The target was a ferritin-like domain-containing protein from Bacteroidota.

Target sequence: MKNLEELFEHQLQDLYSAESQLVKALPKMVENANDAKLKKAFEDHLEETKEHKTRLEEICKELKIDPKEETCKAMQGLVKEASDFMKEVKDKEVLDAGIIAEAQRVEHYEISGYGTAVRYAKELGHKDIAKKLQKTLDEEYNADKVLNDLAEKRLNRKAK

Starting antibody Fv, numbered sequentially along each chain: VH: QVQLVQSGAEVKKPGASVKVSCKASGYTFTGYYPNWVRQAPGQGLEWMGEITSFSGNTYYDEKFQGRVTMTRDTSISTAYMELSRLRSDDTAVYYCARRKLSFTSGMDYWGQGTTVTVSS VL: DIQMTQSPSFLSASVGDRVTITCRASQSISNYLAWYQQKPEKAPKRLIYKASTLDSGVPSRFSGSGSGTEFTLTISSLQPEDFATYYCQQSDLTTRTFGQGTKLEIK

A model of the two together, with the target as the first chain:
């Protein structure tokens, strides 16, 4: 990478790989979640992630770059950890708690990635693209808040 | 310009079914969940259910479970609500509205409403 | 499952008044609350979401506050166009519930 523009393009390609991997992983998380509200949260986020992926395709088309050039190794690791956890844990309450924890790590990876992409888009003068990326960043923050609220309700339930 | 345009008024007899359409324009249809809300004359708002735009999964209020069917056609950006075994107390204005995929937002745009009258 | 209770059900006020409408949830809903305005023969219009975030184009005289079980909508200086029915609406992940409404009329 020779300049900020190439670094930005790499960030978009990394995020596209991450979103593509999440589209494939989220159905399994829906299946393994036991709490009905947790299932719905993952189902909603799956629909959201499909839109995020489509939004990245539109951005890449506008910038004339191939979104599929890179593979996000970090997301591979996160998805693998979540998958292994879901295979190993049998207790429904432990499984739901752990799935929330794994999902929040995923969200924070995306929050970091989209936050960086927004900053680069602004510095490069891609004002409309920055708005599109900011919309996704806001949606990732909201997904994390939803998971946080679900974790808090589970803690209250256990304390009773 | 965001728009939700609903099908026209319907007059039905008890026992019949009604199917209301809601055509979306000015936004990415799969980025929002269609919702249906009704309002009987002089009454408040009553949420009926929602459908996910990508997958077509449905979530119905218990009151309507078994009588309501929500569908969508993403190729024409249109949502549908069908209510069966109509009763006189189903007389209402039926609204479609959109919600962001995140459940934390309410419904930011609404259709004009479709009046359904159920009388013998 | 979650019940939303608005108060008052009916409010009479004059142009320029400060008015407050209260919405109470039967259990904590965090900030998952929206406020709507509905004028006669019209669809509802969202004013506020996430309890306190103003929609684009909504006048700054409207404000929302609260979290958990108690929420308020405030109009700081009532204008003629603000006479309408107001609804709160909670979002549970699986359900949505409206309050019964507050009709705001001119005195």
């Amino acid at each position: 990478m020779k300049n900020l523009e190439e670094l930005f393009e790499h960030q978009l390609q990394d995020l596209y790989s991450a979103e593509s991997q999440l589209v494939k992983a989220l159905p399994k998380m829906v299946e393994n979640a036991n709490d009905a509200k947790l299932k719905k949260a993952f189902e909603d986020h799956l629909e959201e992630t499909k839109e995020h992926k489509t939004r990245l395709e539109e951005i890449c088309k506008e910038l004339k770059i191939d979104p599929k050039e890179e593979t996000c190794k970090a997301m591979q690791g996160l998805v693998k950890e979540a998958s292994d956890f879901m295979k190993e844990v049998k207790d429904k309450e432990v499984l739901d708690a752990g799935i929330i924890a794994e999902a929040q790590r995923v969200e924070h990876y995306e929050i970091s990635g989209y936050g960086t992409a927004v900053r680069y888009a602004k510095e490069l003068g891609h004002k409309d693209i920055a708005k599109k990326l900011q919309k996704t960043l806001d949606e990732e923050y909201n997904a994390d808040k939803v998971l946080n609220d679900l974790a808090e309700k589970r803690l209250n339930r256990k304390a009773k | 310009q965001v728009q939700l345009v609903q099908s026209g008024a319907e007059v039905k007899k008890p026992g019949a079914s009604v199917k209301v359409s809601c055509k979306a324009s000015g936004y990415t249809f799969t980025g929002y969940y269609p919702n249906w809300v009704r309002q009987a004359p002089g009454q408040g708002l009553e949420w009926m259910g929602e459908i996910t735009s990508f997958s077509g999964n449905t979530y119905y209020d218990e009151k309507f479970q078994g009588r309501v069917t929500m569908t969508r056609d993403t190729s024409i950006s249109t949502a549908y609500m069908e209510l069966s075994r109509l009763r006189s107390d189903d007389t209402a204005v039926y609204y479609c509205a959109r919600r962001k995929l995140s459940f934390t937002s309410g419904m930011d745009y609404w259709g004009q409403g479709t009046t359904v009258t159920v009388s013998s | 499952d979650i019940q939303m209770t608005q108060s008052p059900s009916f409010l009479s006020a004059s142009v320029g008044d400060r008015v407050t409408i209260t919405c109470r949830a039967s259990q904590s809903i965090s900030n998952y609350l929206a406020w709507y305005q509905q004028k006669p023969e019209k669809a509802p219009k969202r004013l506020i979401y996430k309890a306190s975030t103003l929609d684009s184009g909504v006048p700054s005289r409207f404000s929302g506050s609260g979290s958990g079980t108690e929420f308020t909508l405030t109009i700081s200086s009532l204008q003629p166009e603000d006479f309408a029915t107001y609804y709160c609406q909670q979002s549970d992940l699986t359900t949505r519930t409206f309050g019964q409404g507050t009709k705001l009329e001119i005195k």

All structures were modelled, and the effects on binding are estimates that have not been tested experimentally.

The first mutant combined heavy-chain L101->F with light-chain S30->R and S91->N. L101 had rested against target E47 and E48, S30 had hydrogen-bonded to target K145 and D149, and S91 had made no stable contact. The predicted change in binding was a decrease, so the starting design remained the parent, the best design so far. No reliable binding mode emerged to explain the loss.

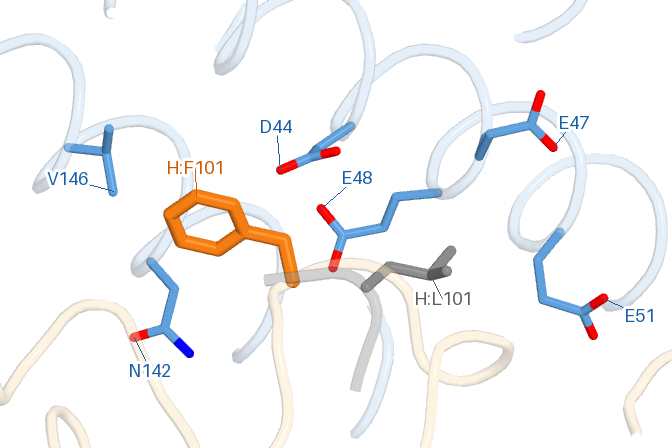
Heavy-chain L101->F near target E47 and E48, with the old side chain gray, the new one orange and target residues blue. Here and below, any dashes link polar atoms that lie close in one sampled model; only those that persist from model to model count as bonds in the text.

The second mutant paired heavy-chain T28->W, at a residue that had grazed target E51, with light-chain Y32->V, at one hydrogen-bonded to target D149. Predicted binding was far worse than the parent's. The antibody could not be placed reliably; valine cannot supply the tyrosine's hydrogen bond, although the bulky tryptophan may also have contributed.

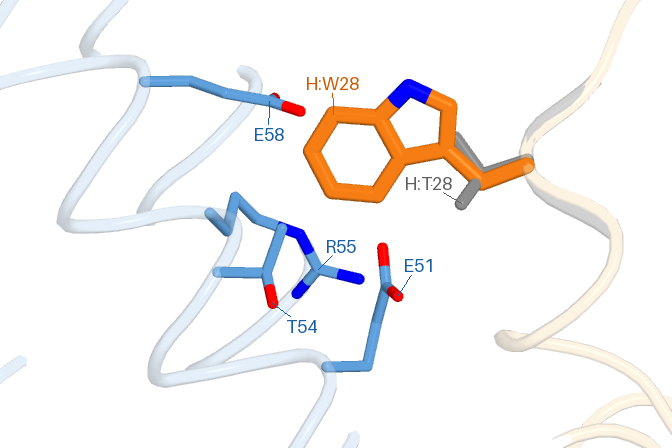
Heavy-chain T28->W, overlaid on the parent's pose near target E51, T54 and R55.

Heavy-chain L101->F and light-chain S30->R were then tried without S91->N, again altering contacts with target E47, E48, K145 and D149. The pair pushed predicted binding sharply downward. The pose was again uncertain, but S91->N was evidently not required for a loss.

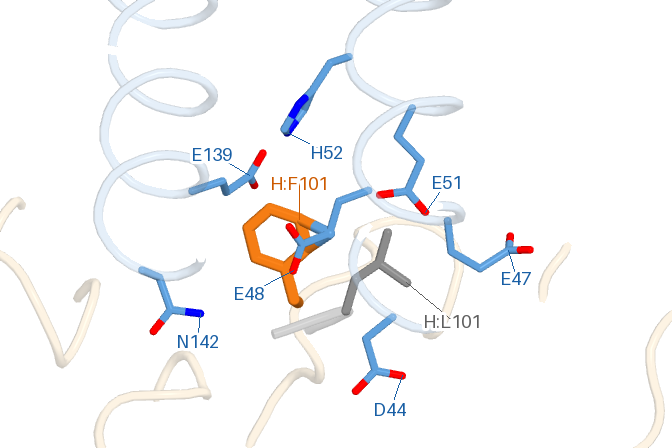
Heavy-chain L101->F among target E47, E48, E51 and E139.

Heavy-chain L101->F next appeared with heavy-chain N57->R and light-chain N31->D. N57 had hydrogen-bonded to target E43, while N31 had only brushed target K145. An enhancement of predicted binding followed, and this mutant became the parent. R57 formed a salt bridge with E43, as did D31 with K145, while F101 kept the leucine's packing. Heavy-chain K100 gained a salt bridge to target E51, although heavy-chain F54 and S55 lost their hydrogen bonds to target E47. Better charge pairing was a plausible cause, but no mutation was isolated.

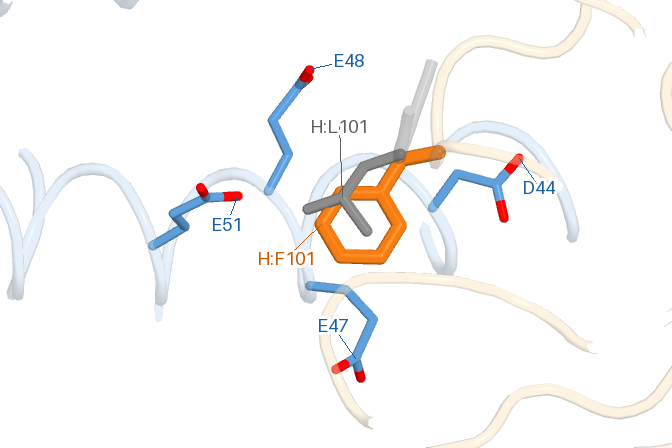
Heavy-chain L101->F beside target D44, E47, E48 and E51.

The next mutant carried heavy-chain F54->W and R57->K with light-chain D92->S. F54 had lain against target E47 and K50, while R57 and D92 had paired with target E43 and K37, respectively. Modelled association was strongly disfavored relative to the parent. Without a dependable pose, the loss of the aspartate's charge could not be separated from the other changes.

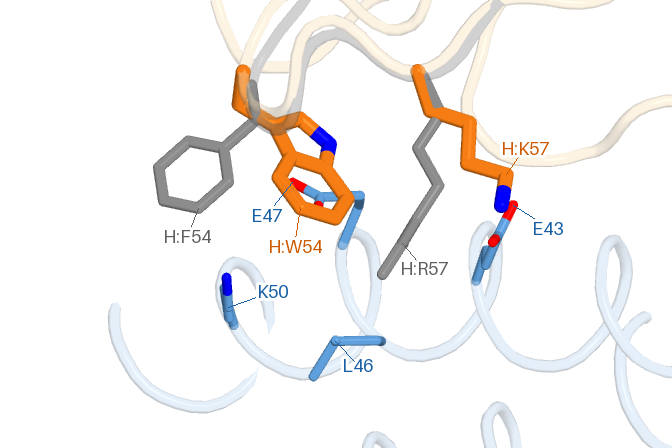
Heavy-chain F54->W and R57->K, overlaid on the parent's pose near target E43, E47 and K50.

Heavy-chain Y59->Q alone replaced a tyrosine that had packed against target K40 and hydrogen-bonded to target E43. The computed effect was a decrease in binding. Glutamine held neither contact, suggesting that the ring provided both a surface for the lysine and the reach to the glutamate.

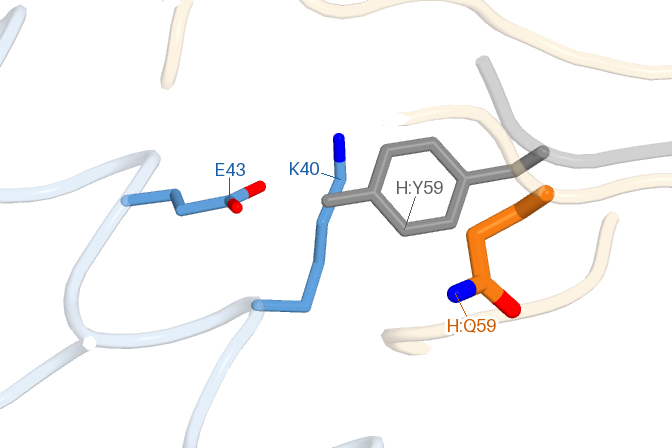
Heavy-chain Y59->Q beside target K40 and E43.

Heavy-chain K100->Y and light-chain S30->R altered, respectively, the salt bridge to target E51 and the hydrogen bonds to target K145 and D149. Binding was predicted to be far worse than the parent's, and no trustworthy pose was found. Every mutant containing S30->R had fared poorly, perhaps because arginine was repelled by K145, although it was never tested alone.

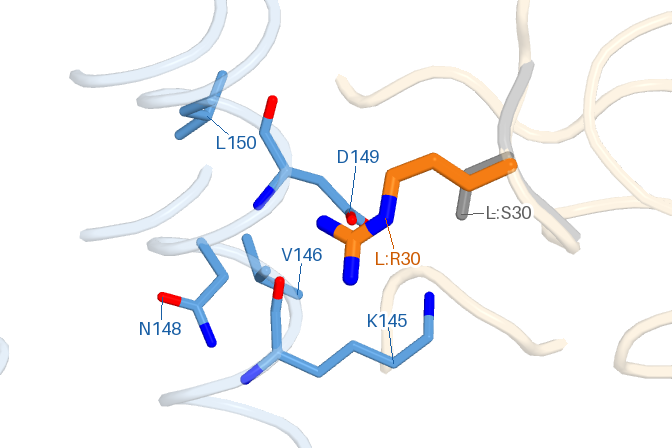
Light-chain S30->R, overlaid on the parent's pose near target K145 and D149.

Heavy-chain R57->L replaced the partner of target E43, and light-chain T94->Y a residue lying against target K37 and K40. Together they moved predicted binding downward. L57 made no lasting contact, and Y94 shifted to target A36. Heavy-chain F54 and S55 regained their hydrogen bonds to target E47, but heavy-chain K100 parted from target E51. The lost salt bridges may have outweighed these gains.

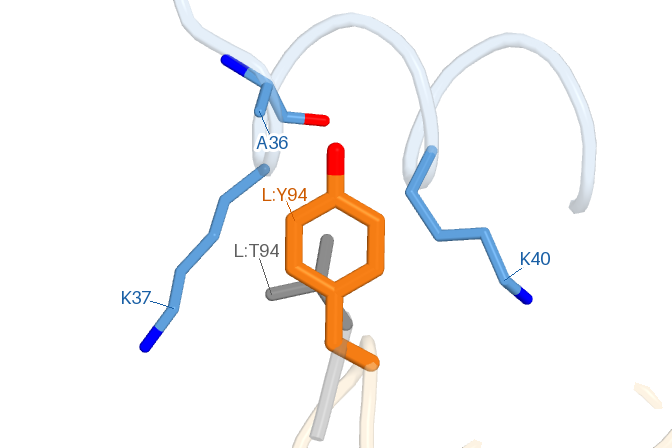
Light-chain T94->Y beside target A36, K37 and K40.

The heavy chain was next changed by S53->T, K100->G and S102->R. S53 had lacked a stable contact, K100 had paired with target E51, and S102 had hydrogen-bonded to target N142. The predicted result was severely impaired binding. The complex was too uncertain to show why, though glycine's flexibility or arginine's bulk could have disturbed CDR-H3.

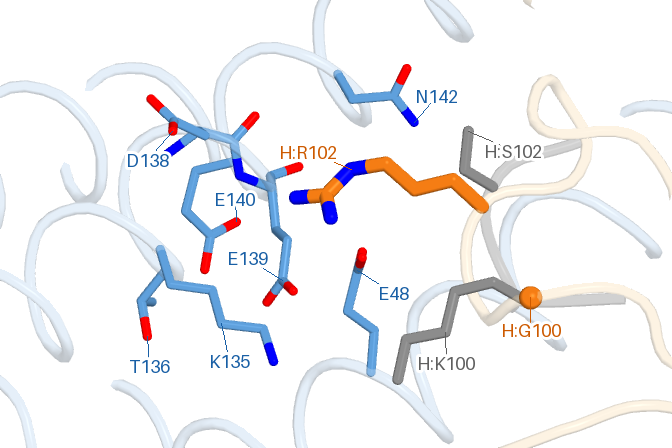
Heavy-chain S102->R and K100->G, overlaid on the parent's pose near target E48, E139 and N142.

Light-chain D92->E lengthened an acidic side chain that had packed against target K37 and formed a salt bridge with it. Predicted association was disfavored relative to the parent. Glutamate kept those interactions and added a salt bridge to target K153, so the contacts did not explain the result.

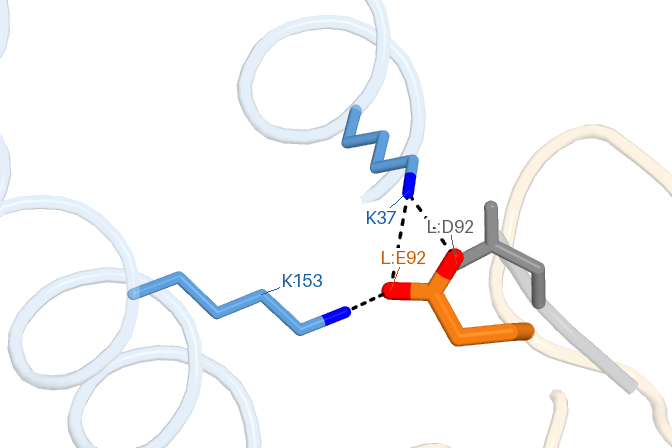
Light-chain D92->E with target K37 and K153.

Heavy-chain E50->Y and K100->N neutralized the residues paired with target K40 and E51, respectively. The computed change in binding was a large decrease, with no credible pose. Because heavy-chain R99 and light-chain R96 had been modelled near K40, removing E50 may have left a cluster of positive charge uncompensated.

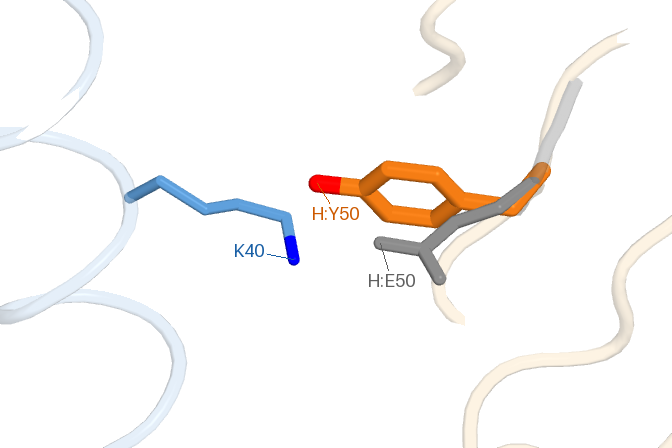
Heavy-chain E50->Y, overlaid on the parent's pose near target K40.

Light-chain I29->V and T94->I changed, respectively, a residue with no stable target contact and one resting on target K37 and K40. Predicted binding was better than the parent's, and both mutations were carried forward. V29 still made no steady contact, whereas I94 kept both lysines and added target A36; heavy-chain F54 lost its packing on target K50. Isoleucine probably covered this aliphatic patch more fully than threonine or tyrosine had, although an indirect contribution from V29 remained possible.

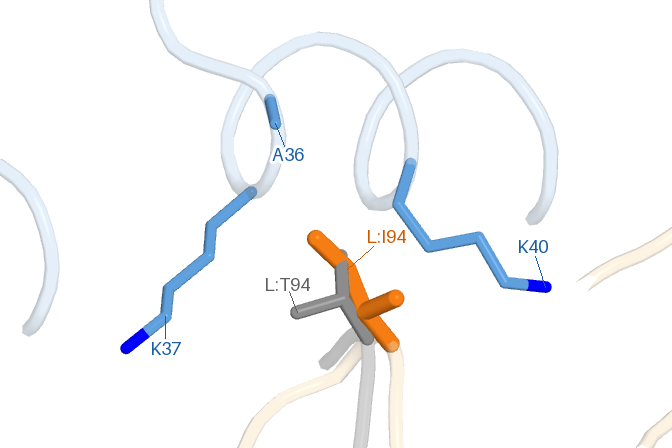
Light-chain T94->I beside target A36, K37 and K40.

Light-chain L93->T shortened a side chain that had touched target K37, V146 and L150. This drove predicted binding downward. Threonine lost these contacts and the pose shifted: among other changes, heavy-chain T52 engaged target E47, while heavy-chain Y33 and K100 lost their bonds to target D44 and E51. The leucine appeared to act as a hydrophobic anchor.

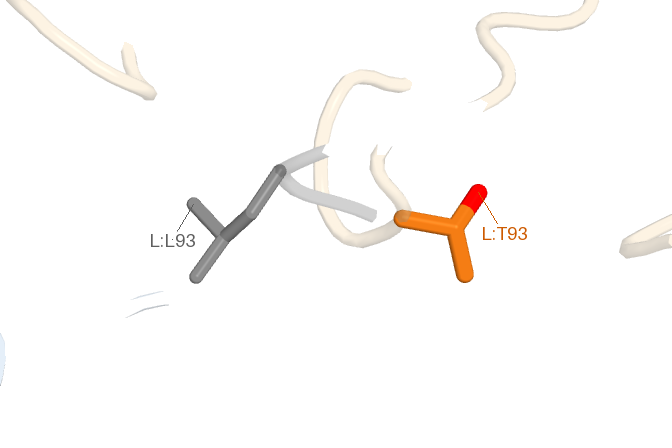
Light-chain L93->T, with the parent overlaid on the mutant's pose and no target residue close enough to draw.

Heavy-chain G31->S, F54->L and F101->M were introduced together. G31 had skimmed target E51, F54 had touched target E47, and F101 had covered target E47, E48 and E51. Essentially no net effect on binding was predicted, and the parent was retained. L54 and M101 preserved the packing, suggesting that aromatic rings were not essential there. New hydrogen bonds, from S31 to E51 and from heavy-chain Y33 and S55 to E47, brought no evident advantage.

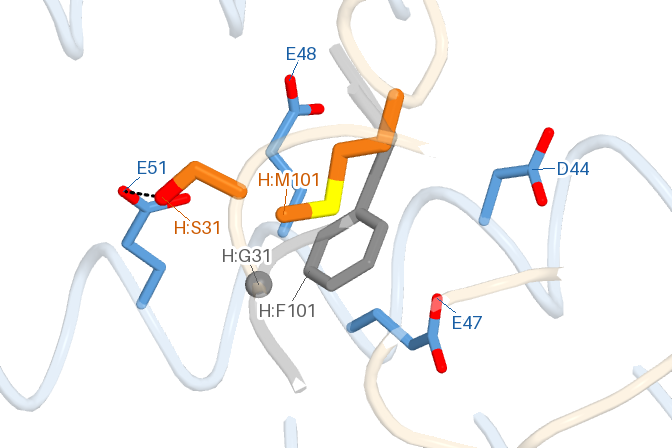
Heavy-chain F101->M and G31->S near target E47, E48 and E51.

Heavy-chain T104->Y enlarged a residue that had no persistent target contact in the parent. Predicted association was strongly favored over the parent, and the mutation was kept. Y104 hydrogen-bonded to target D44 and packed against target V146. Heavy-chain T30 and Y32 gained hydrogen bonds to target E51 and K135, respectively, while heavy-chain Y33 gave up its earlier contacts with D44 and heavy-chain K100 its salt bridge. Tyrosine probably filled unused space, offering its ring to the valine and its hydroxyl to the aspartate.

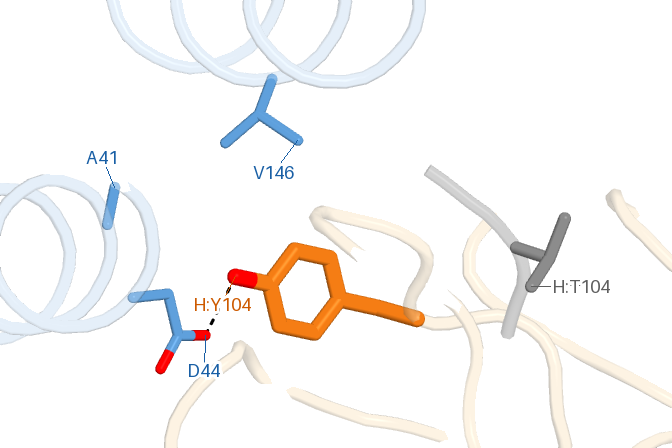
Heavy-chain T104->Y near target A41, D44 and V146, with the parent overlaid on the mutant's pose.

This mutant was the best design overall and was predicted to bind far better than the start, in a confidently modelled complex. It carried heavy-chain N57->R, L101->F and T104->Y, and light-chain I29->V, N31->D and T94->I.

Final sequence: VH: QVQLVQSGAEVKKPGASVKVSCKASGYTFTGYYPNWVRQAPGQGLEWMGEITSFSGRTYYDEKFQGRVTMTRDTSISTAYMELSRLRSDDTAVYYCARRKFSFYSGMDYWGQGTTVTVSS VL: DIQMTQSPSFLSASVGDRVTITCRASQSVSDYLAWYQQKPEKAPKRLIYKASTLDSGVPSRFSGSGSGTEFTLTISSLQPEDFATYYCQQSDLITRTFGQGTKLEIK

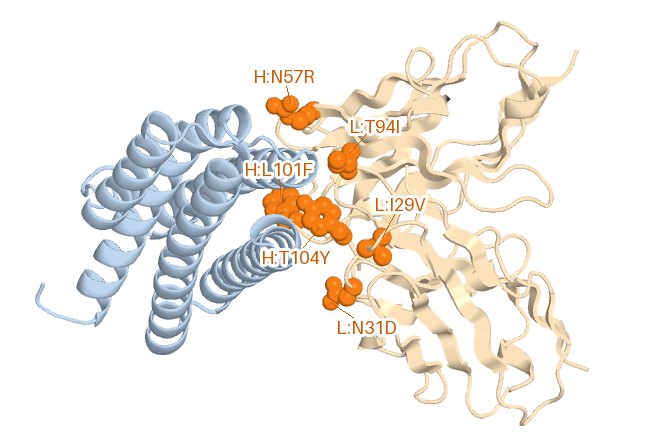
The final complex, with the target pale blue, the binder pale orange and the mutated side chains as orange spheres.

Overall, the predictions favored a binder that matched the charges on the target's helices while covering their small aliphatic patches. Single mutations supported tyrosines at heavy-chain 104 and 59, leucine at light-chain 93, and aspartate over glutamate at light-chain 92. Combined mutations suggested isoleucine at light-chain 94, tyrosine at light-chain 32, and acids at heavy-chain 50 and light-chain 31, facing target K40 and K145. Heavy-chain 54 and 101 accepted phenylalanine or a sizeable aliphatic residue. Positive charges at heavy-chain 57 and 100 were less clearly needed, since neither kept its salt bridge in the final model. The predictions argued against shrinking heavy-chain Y59 or light-chain L93 and, more tentatively, against arginine at light-chain 30 or removing the acid beside target K40.